A nanobody against a HEAT repeat domain-containing protein

Our target is a HEAT repeat domain-containing protein from Actinokineospora, and this is its sequence: MDDKSRAELLGIVRRGEVVSATDALLCIVLNEPDNRWVEQVVLECLEAGKTEAVRQLAVTCVGHIVRLHGELVDSRLRRKLDEYAKDPTYAGLVEAARDDIEVYERRGPF
The starting binder is a nanobody, and residues in both proteins are numbered straight along the chain as shown: QVQLVESGGRLVQTGGSLRLSCAASGDISGIVTIGWFRQAPGKEREFVAAIILRSGRTYYADSVAGRFTISRDNAKNTVALQMNSLKPEDTAIYYCAAAGFFDHVREFSYWGQGTQVTVSS
Every structure and every verdict on binding in this talk is a model's prediction, and nothing here has been measured at the bench.

Trial 1. We begin with T33V + F101L. T33, in CDR1, hydrogen-bonds to the target's Y104. F101, in CDR3, packs against L26, L30 and H64, and its backbone bonds to H64. With both swaps in, the design ranks better, so V33 and L101 go into the working design. V33 now packs on Y104, while L101 rests on H64 and R67 and its backbone bonds to R67 instead. The binder's H104 and R106 lose their contacts with D99, so the gain isn't free. One likely reason for it is that a greasy valine suits the face of the Y104 ring.

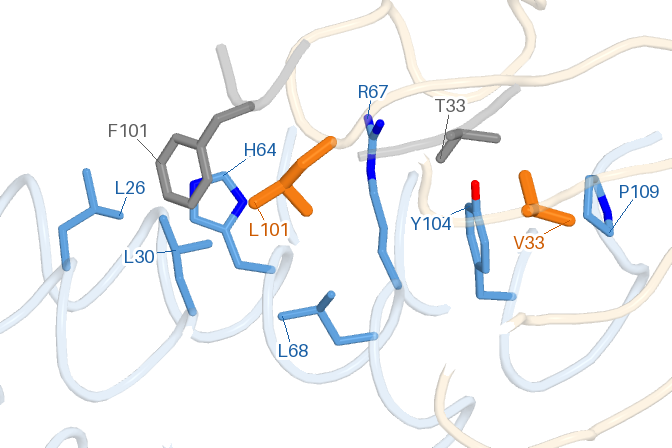
T33V and F101L in close-up, old side chains gray and new ones orange, with target residues including H64, R67 and Y104 in blue. These views use one predicted model apiece and draw its polar contacts as dashes; a bond that most other predictions lack is treated as absent in the text.

Trial 2. Next comes R54F + V105P. R54, in CDR2, packs on L68 and H69, and its side chain bonds to the backbone of L30. V105, in CDR3, touches R67, D99, D100, V103 and Y104. This pair is expected to hurt badly, and the working design stays as it was. F54 keeps L68 and H69 and adds P33, but P105 no longer reaches R67 or Y104. That lost packing may be part of the problem, though the two swaps were never separated here.

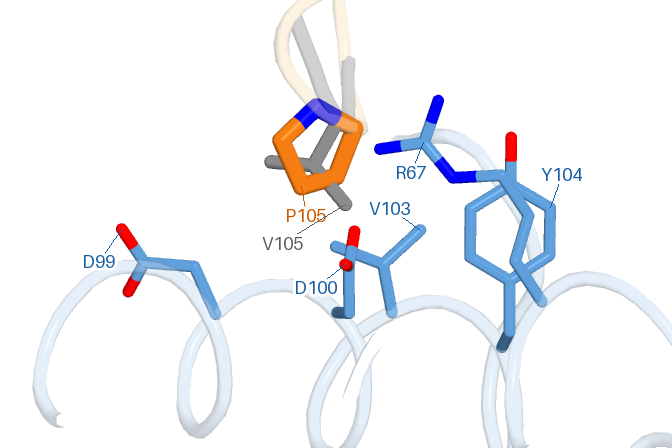
V105P, shown with target residues R67, D99, D100, V103 and Y104.

Trial 3. Now three swaps: S55Y + R57D + R106G. In CDR2, S55 packs on H69 and bonds to its backbone, while R57 packs on G70 and E105 and bonds to the backbone of both. R106, in CDR3, leans on V103 and F110. The trio ranks far lower and is dropped. The model can't place any of the three new residues reliably, so there are no new contacts to read. A plausible factor is charge, since D57 would bring a negative group towards the negative E105.

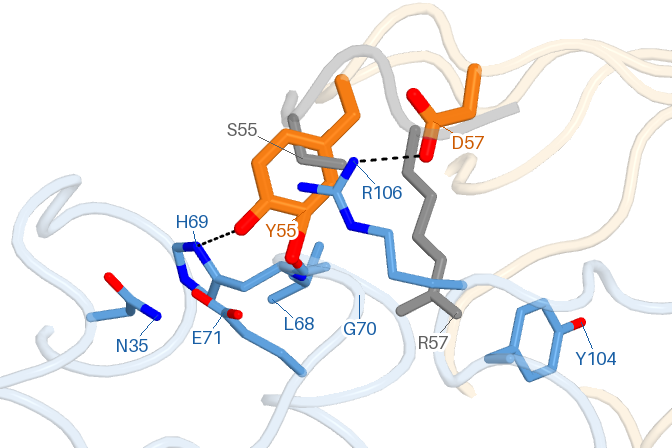
S55Y and R57D, drawn with target residues including L68, H69, G70 and Y104.

Trial 4. Here we try Y59Q + D103E. Y59, in CDR2, packs on Y104, G108 and P109, and its side chain bonds to the backbone of Y104. D103, in CDR3, bonds to R67 through its own backbone. The modelled interaction gets weaker, so neither swap is kept. E103 holds the same backbone bond. Q59 bonds to the backbone of V103 and Y104 and packs on F110, but it no longer packs on Y104. Glutamine has no aromatic ring to lay there, which may explain the drop.

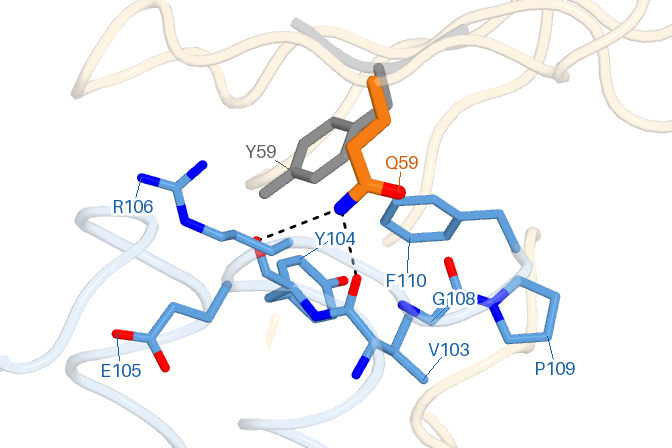
Y59Q beside target residues including V103, Y104, P109 and F110.

Trial 5. The next set is R57Y + L101R + F108Y. R57 still bonds to the backbone of G70 and E105, L101 packs on H64 and R67, and F108, in CDR3, packs on P109. Together they rank far worse, and the working design is unchanged. Again the model offers no trustworthy position for the new side chains. We can still suspect R101, a positive residue sent to a spot beside the positive R67.

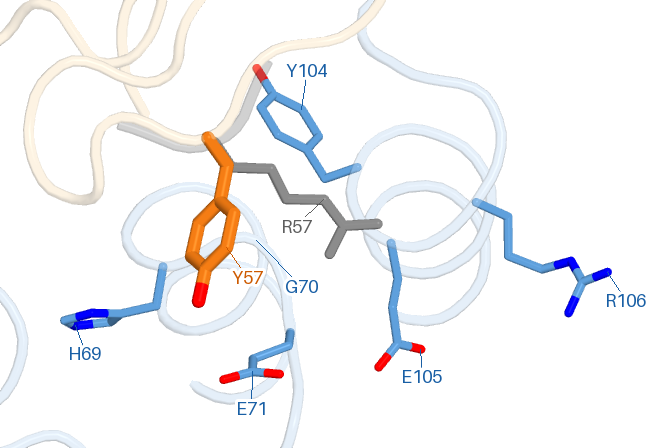
R57Y, with the variant laid onto the earlier design's pose, near target residues including H69, G70, Y104 and E105.

Trial 6. Consider V33T + A50F + S55T. V33 packs on Y104, A50, in CDR2, packs on P109, and S55 holds H69. This version ranks worse and is set aside. F50 covers both Y104 and P109, and T55 shifts its packing and its side-chain bond from H69 to L68. T33, however, only grazes Y104, and I52 nearby loses its hold on that same tyrosine. Threonine is more polar than valine, so it may simply suit the ring less well.

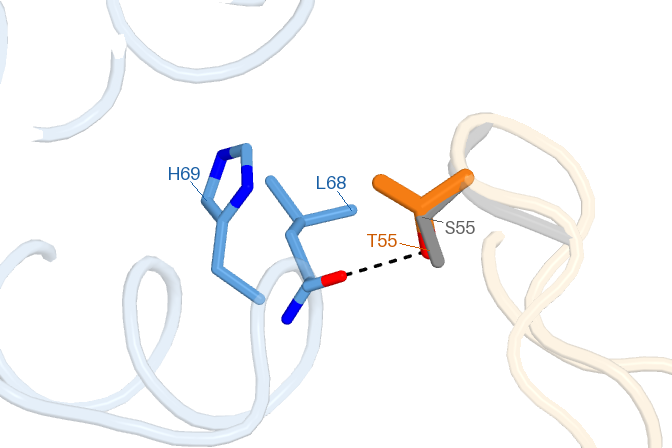
S55T, with the old binder laid onto the new pose, and target residues L68 and H69.

Trial 7. We stay in CDR2 for A50P + R57S + Y59H. The old residues are familiar: A50 on P109, R57 bonded to the backbone of G70 and E105, and Y59 on Y104, G108 and P109. The prediction falls a long way, and all three swaps are discarded. P50 packs on Y104, and H59 packs on V103 and Y104 while bonding to the backbone of V103. S57 makes only glancing contact. Serine is probably too short to replace arginine's backbone bonds.

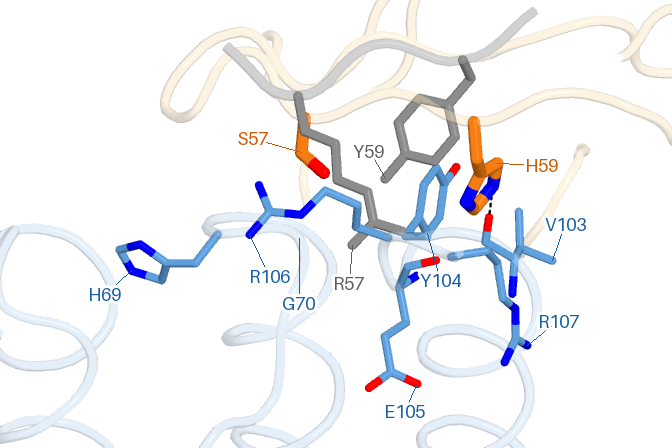
R57S and Y59H with target residues including G70, V103, Y104 and E105.

Trial 8. This one is I52V + H104Q + V105Q. I52, in CDR2, packs on Y104, H104, in CDR3, grazes R67, and V105 packs broadly from R67 to Y104. The result is expected to hurt a great deal, so nothing is carried forward. V52 makes only loose contacts and Q104 still just grazes R67. Q105 bonds to D100 and to the backbone of A96, but gives up its packing on R67, V103 and Y104. A polar side chain is perhaps a poor trade in that greasy spot.

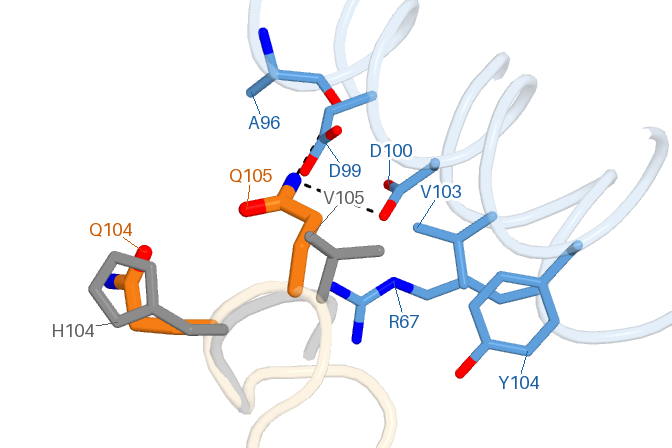
H104Q and V105Q against target residues including R67, D99, D100 and Y104.

Trial 9. Back to CDR3 with V105W + F108L. V105 has the same broad packing as before, and F108 sits on P109. The pair ranks far lower, and the working design stands. L108 moves onto F110. W105 packs on V103 and P109 but loses R67, D99, D100 and Y104. Tryptophan is much larger than valine, and it may not fit in the same place.

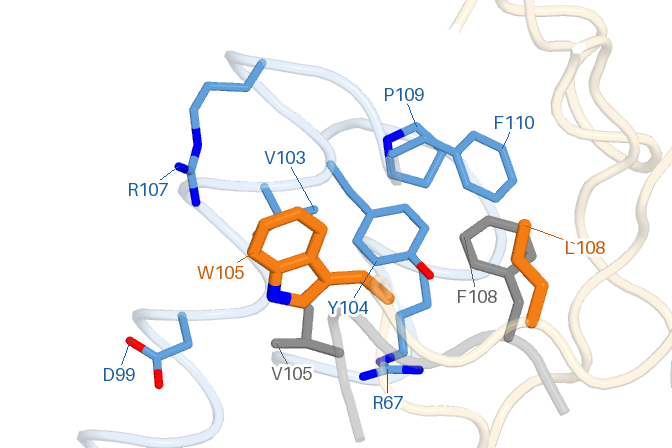
V105W and F108L with target residues including V103, Y104, P109 and F110.

Trial 10. Three CDR2 neighbours change at once: R54F + S55A + R57K. R54 packs on L68 and H69 and bonds to the backbone of L30, S55 holds H69, and R57 holds G70 and E105. The modelled interaction gets stronger, and all three swaps join the working design. F54 now spreads over N31, E32, P33, L68 and H69. A55 pairs backbone to backbone with L68, and K57 bonds to the backbone of G70 and Y104. The phenylalanine's broad nonpolar packing is a likely contributor, although F54 was also part of the failed pair in trial 2.

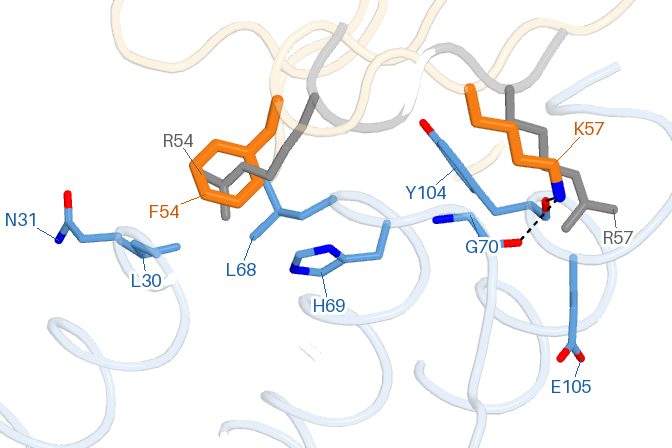
R54F and R57K with target residues including N31, L68, H69 and G70.

Trial 11. Starting from that design, we take F54L + Y59R + L101Y. F54 covers its five target residues, Y59 packs on Y104, R107 and G108, and L101 packs on H64 and R67. The outcome is far worse, and the swaps are rejected. L54 keeps only L68, while Y101 packs on L30 and H64. R59 bonds to the backbone of V103, R107 and G108, yet it sits close to R107. Two positive charges side by side are a reasonable suspect.

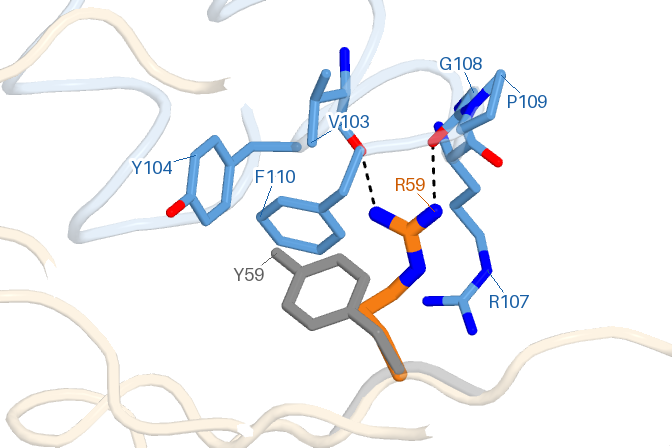
Y59R, with the old binder laid onto the new pose, near target residues including V103, Y104, R107 and F110.

Trial 12. Now G30L + V105P + F108V. G30, in CDR1, has no steady contact with the target, V105 packs from R67 to Y104, and F108 packs on F110. This combination is expected to help, and all three swaps are kept. The binder's new L30 still touches nothing steadily, and V108 stays on F110. P105 packs on R67, V103 and Y104 and pairs backbone to backbone with F110. That compact, nonpolar contact may help, but proline also sat in trial 2's losing pair, so its surroundings seem to matter.

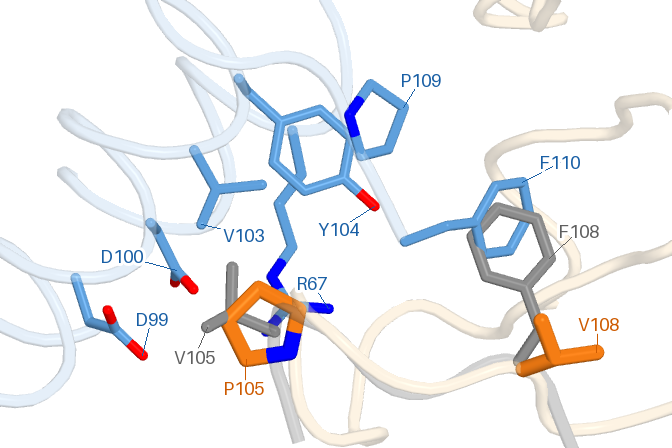
V105P and F108V with target residues including R67, V103, Y104 and F110.

Trial 13. Two CDR3 positions are tested in A98T + H104T. A98 grazes F110, and H104 grazes R67 and D99. The design ranks about the same, so the working design is left alone. T98 still grazes F110, and T104 has no steady contact. R106 trades its salt bridge with D99 for bonds to P109 and F110. Since neither original side chain was gripping much, there was probably little to lose.

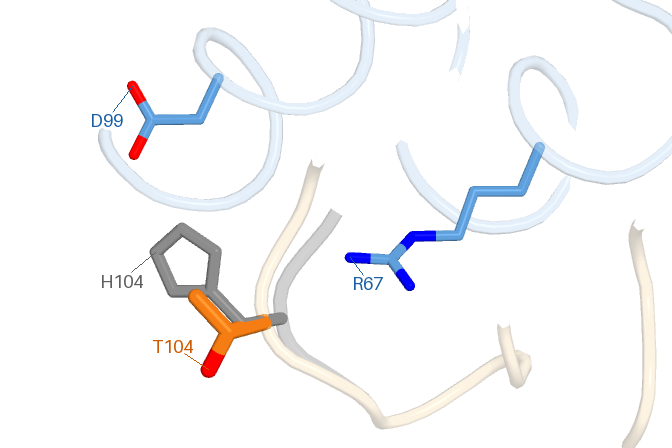
H104T with target residues R67 and D99.

Trial 14. Next is I52F + L101I. I52 packs on R67, L68 and Y104, and L101 on H64 and R67. This ranks far worse and goes no further. F52 gains P109 but loses L68, and I101 packs on L30, H64 and L68 with its backbone bond to R67 intact. Nearby, K57 loses G70. The larger phenylalanine may be crowding its neighbours.

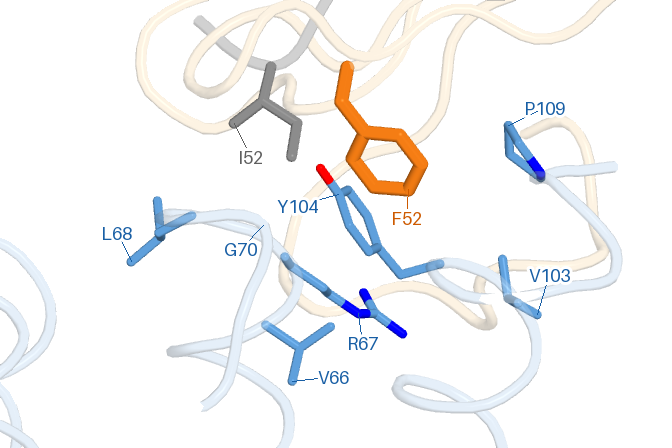
I52F with target residues including R67, L68, Y104 and P109.

Trial 15. Here the set is I52M + Y59V + A98F. I52 packs as before, Y59 packs on Y104, G108 and P109 and bonds to the backbone of Y104, and A98 grazes F110. The modelled interaction gets much weaker, and the set is dropped. M52 reaches R67, G70, Y104 and P109, and F98 still only grazes F110. V59 barely meets G108 and P109. Valine has neither tyrosine's ring nor its hydroxyl, which fits that loss.

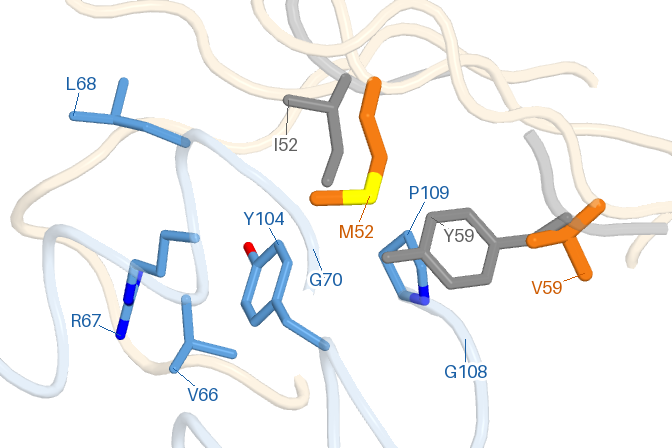
I52M and Y59V with target residues including R67, L68, Y104 and P109.

Trial 16. Finally, F54R + V108Y. F54 spans N31 to P33 plus L68 and H69, and V108 packs on F110. The pair ranks lower and isn't adopted. R54 regains its bond to the backbone of L30 but loses N31, E32 and P33. Y108 shifts to P109, and V33, F37 and A50 all let go of F110. Giving up phenylalanine's nonpolar surface may be part of the cost.

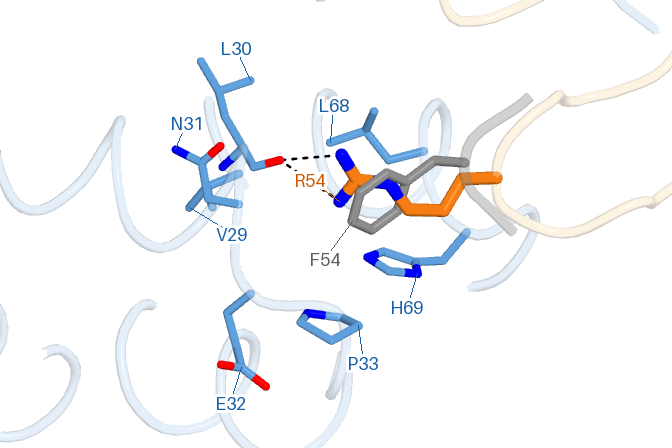
F54R with target residues including L30, N31, P33, L68 and H69.

So the best design overall is the one from trial 12, carrying G30L, T33V, R54F, S55A, R57K, F101L, V105P and F108V. It ranks far better than the start, and its sequence is: QVQLVESGGRLVQTGGSLRLSCAASGDISLIVVIGWFRQAPGKEREFVAAIILFAGKTYYADSVAGRFTISRDNAKNTVALQMNSLKPEDTAIYYCAAAGLFDHPREVSYWGQGTQVTVSS

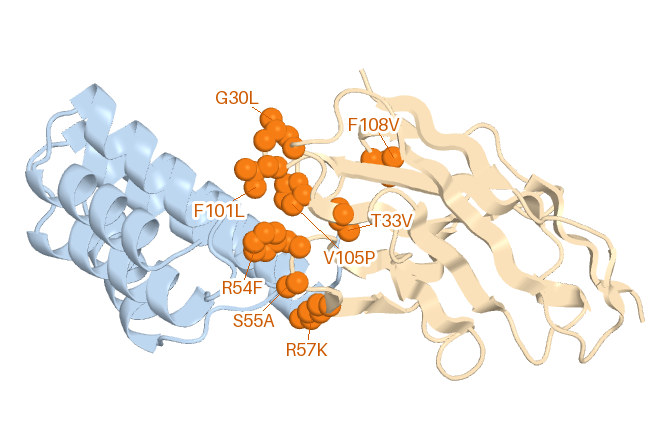
The whole final complex, target pale blue and binder pale orange, with the side chains that differ from the start as orange spheres.

What does this target want from a binder? The predictions favor a nonpolar CDR2 centred on I52 and F54, set against L68, H69 and Y104. Valine, phenylalanine and methionine at 52 all came in losing sets, as did leucine and arginine at 54 once F54 was in place. At 55, small alanine sits in the best design, while tyrosine and threonine appeared only in losing sets. Position 57 favors a long, positive side chain that can bond to the target's backbone, and aspartate, tyrosine and serine all came with losses. Keep Y59: glutamine, histidine, arginine and valine each arrived in a set that ranked worse.

In CDR1, V33 suits Y104. In CDR3, L101 sits by H64 and R67, and its arginine, tyrosine and isoleucine replacements all came in losing sets. Position 105 favors something compact and nonpolar, with proline depending on its context, and V108 fits against F110. Avoid placing positive charge near R67 or R107, or negative charge near E105. Most swaps were tested in company, so these are leanings, not isolated effects, and the binder's L30 has no contact that explains its place.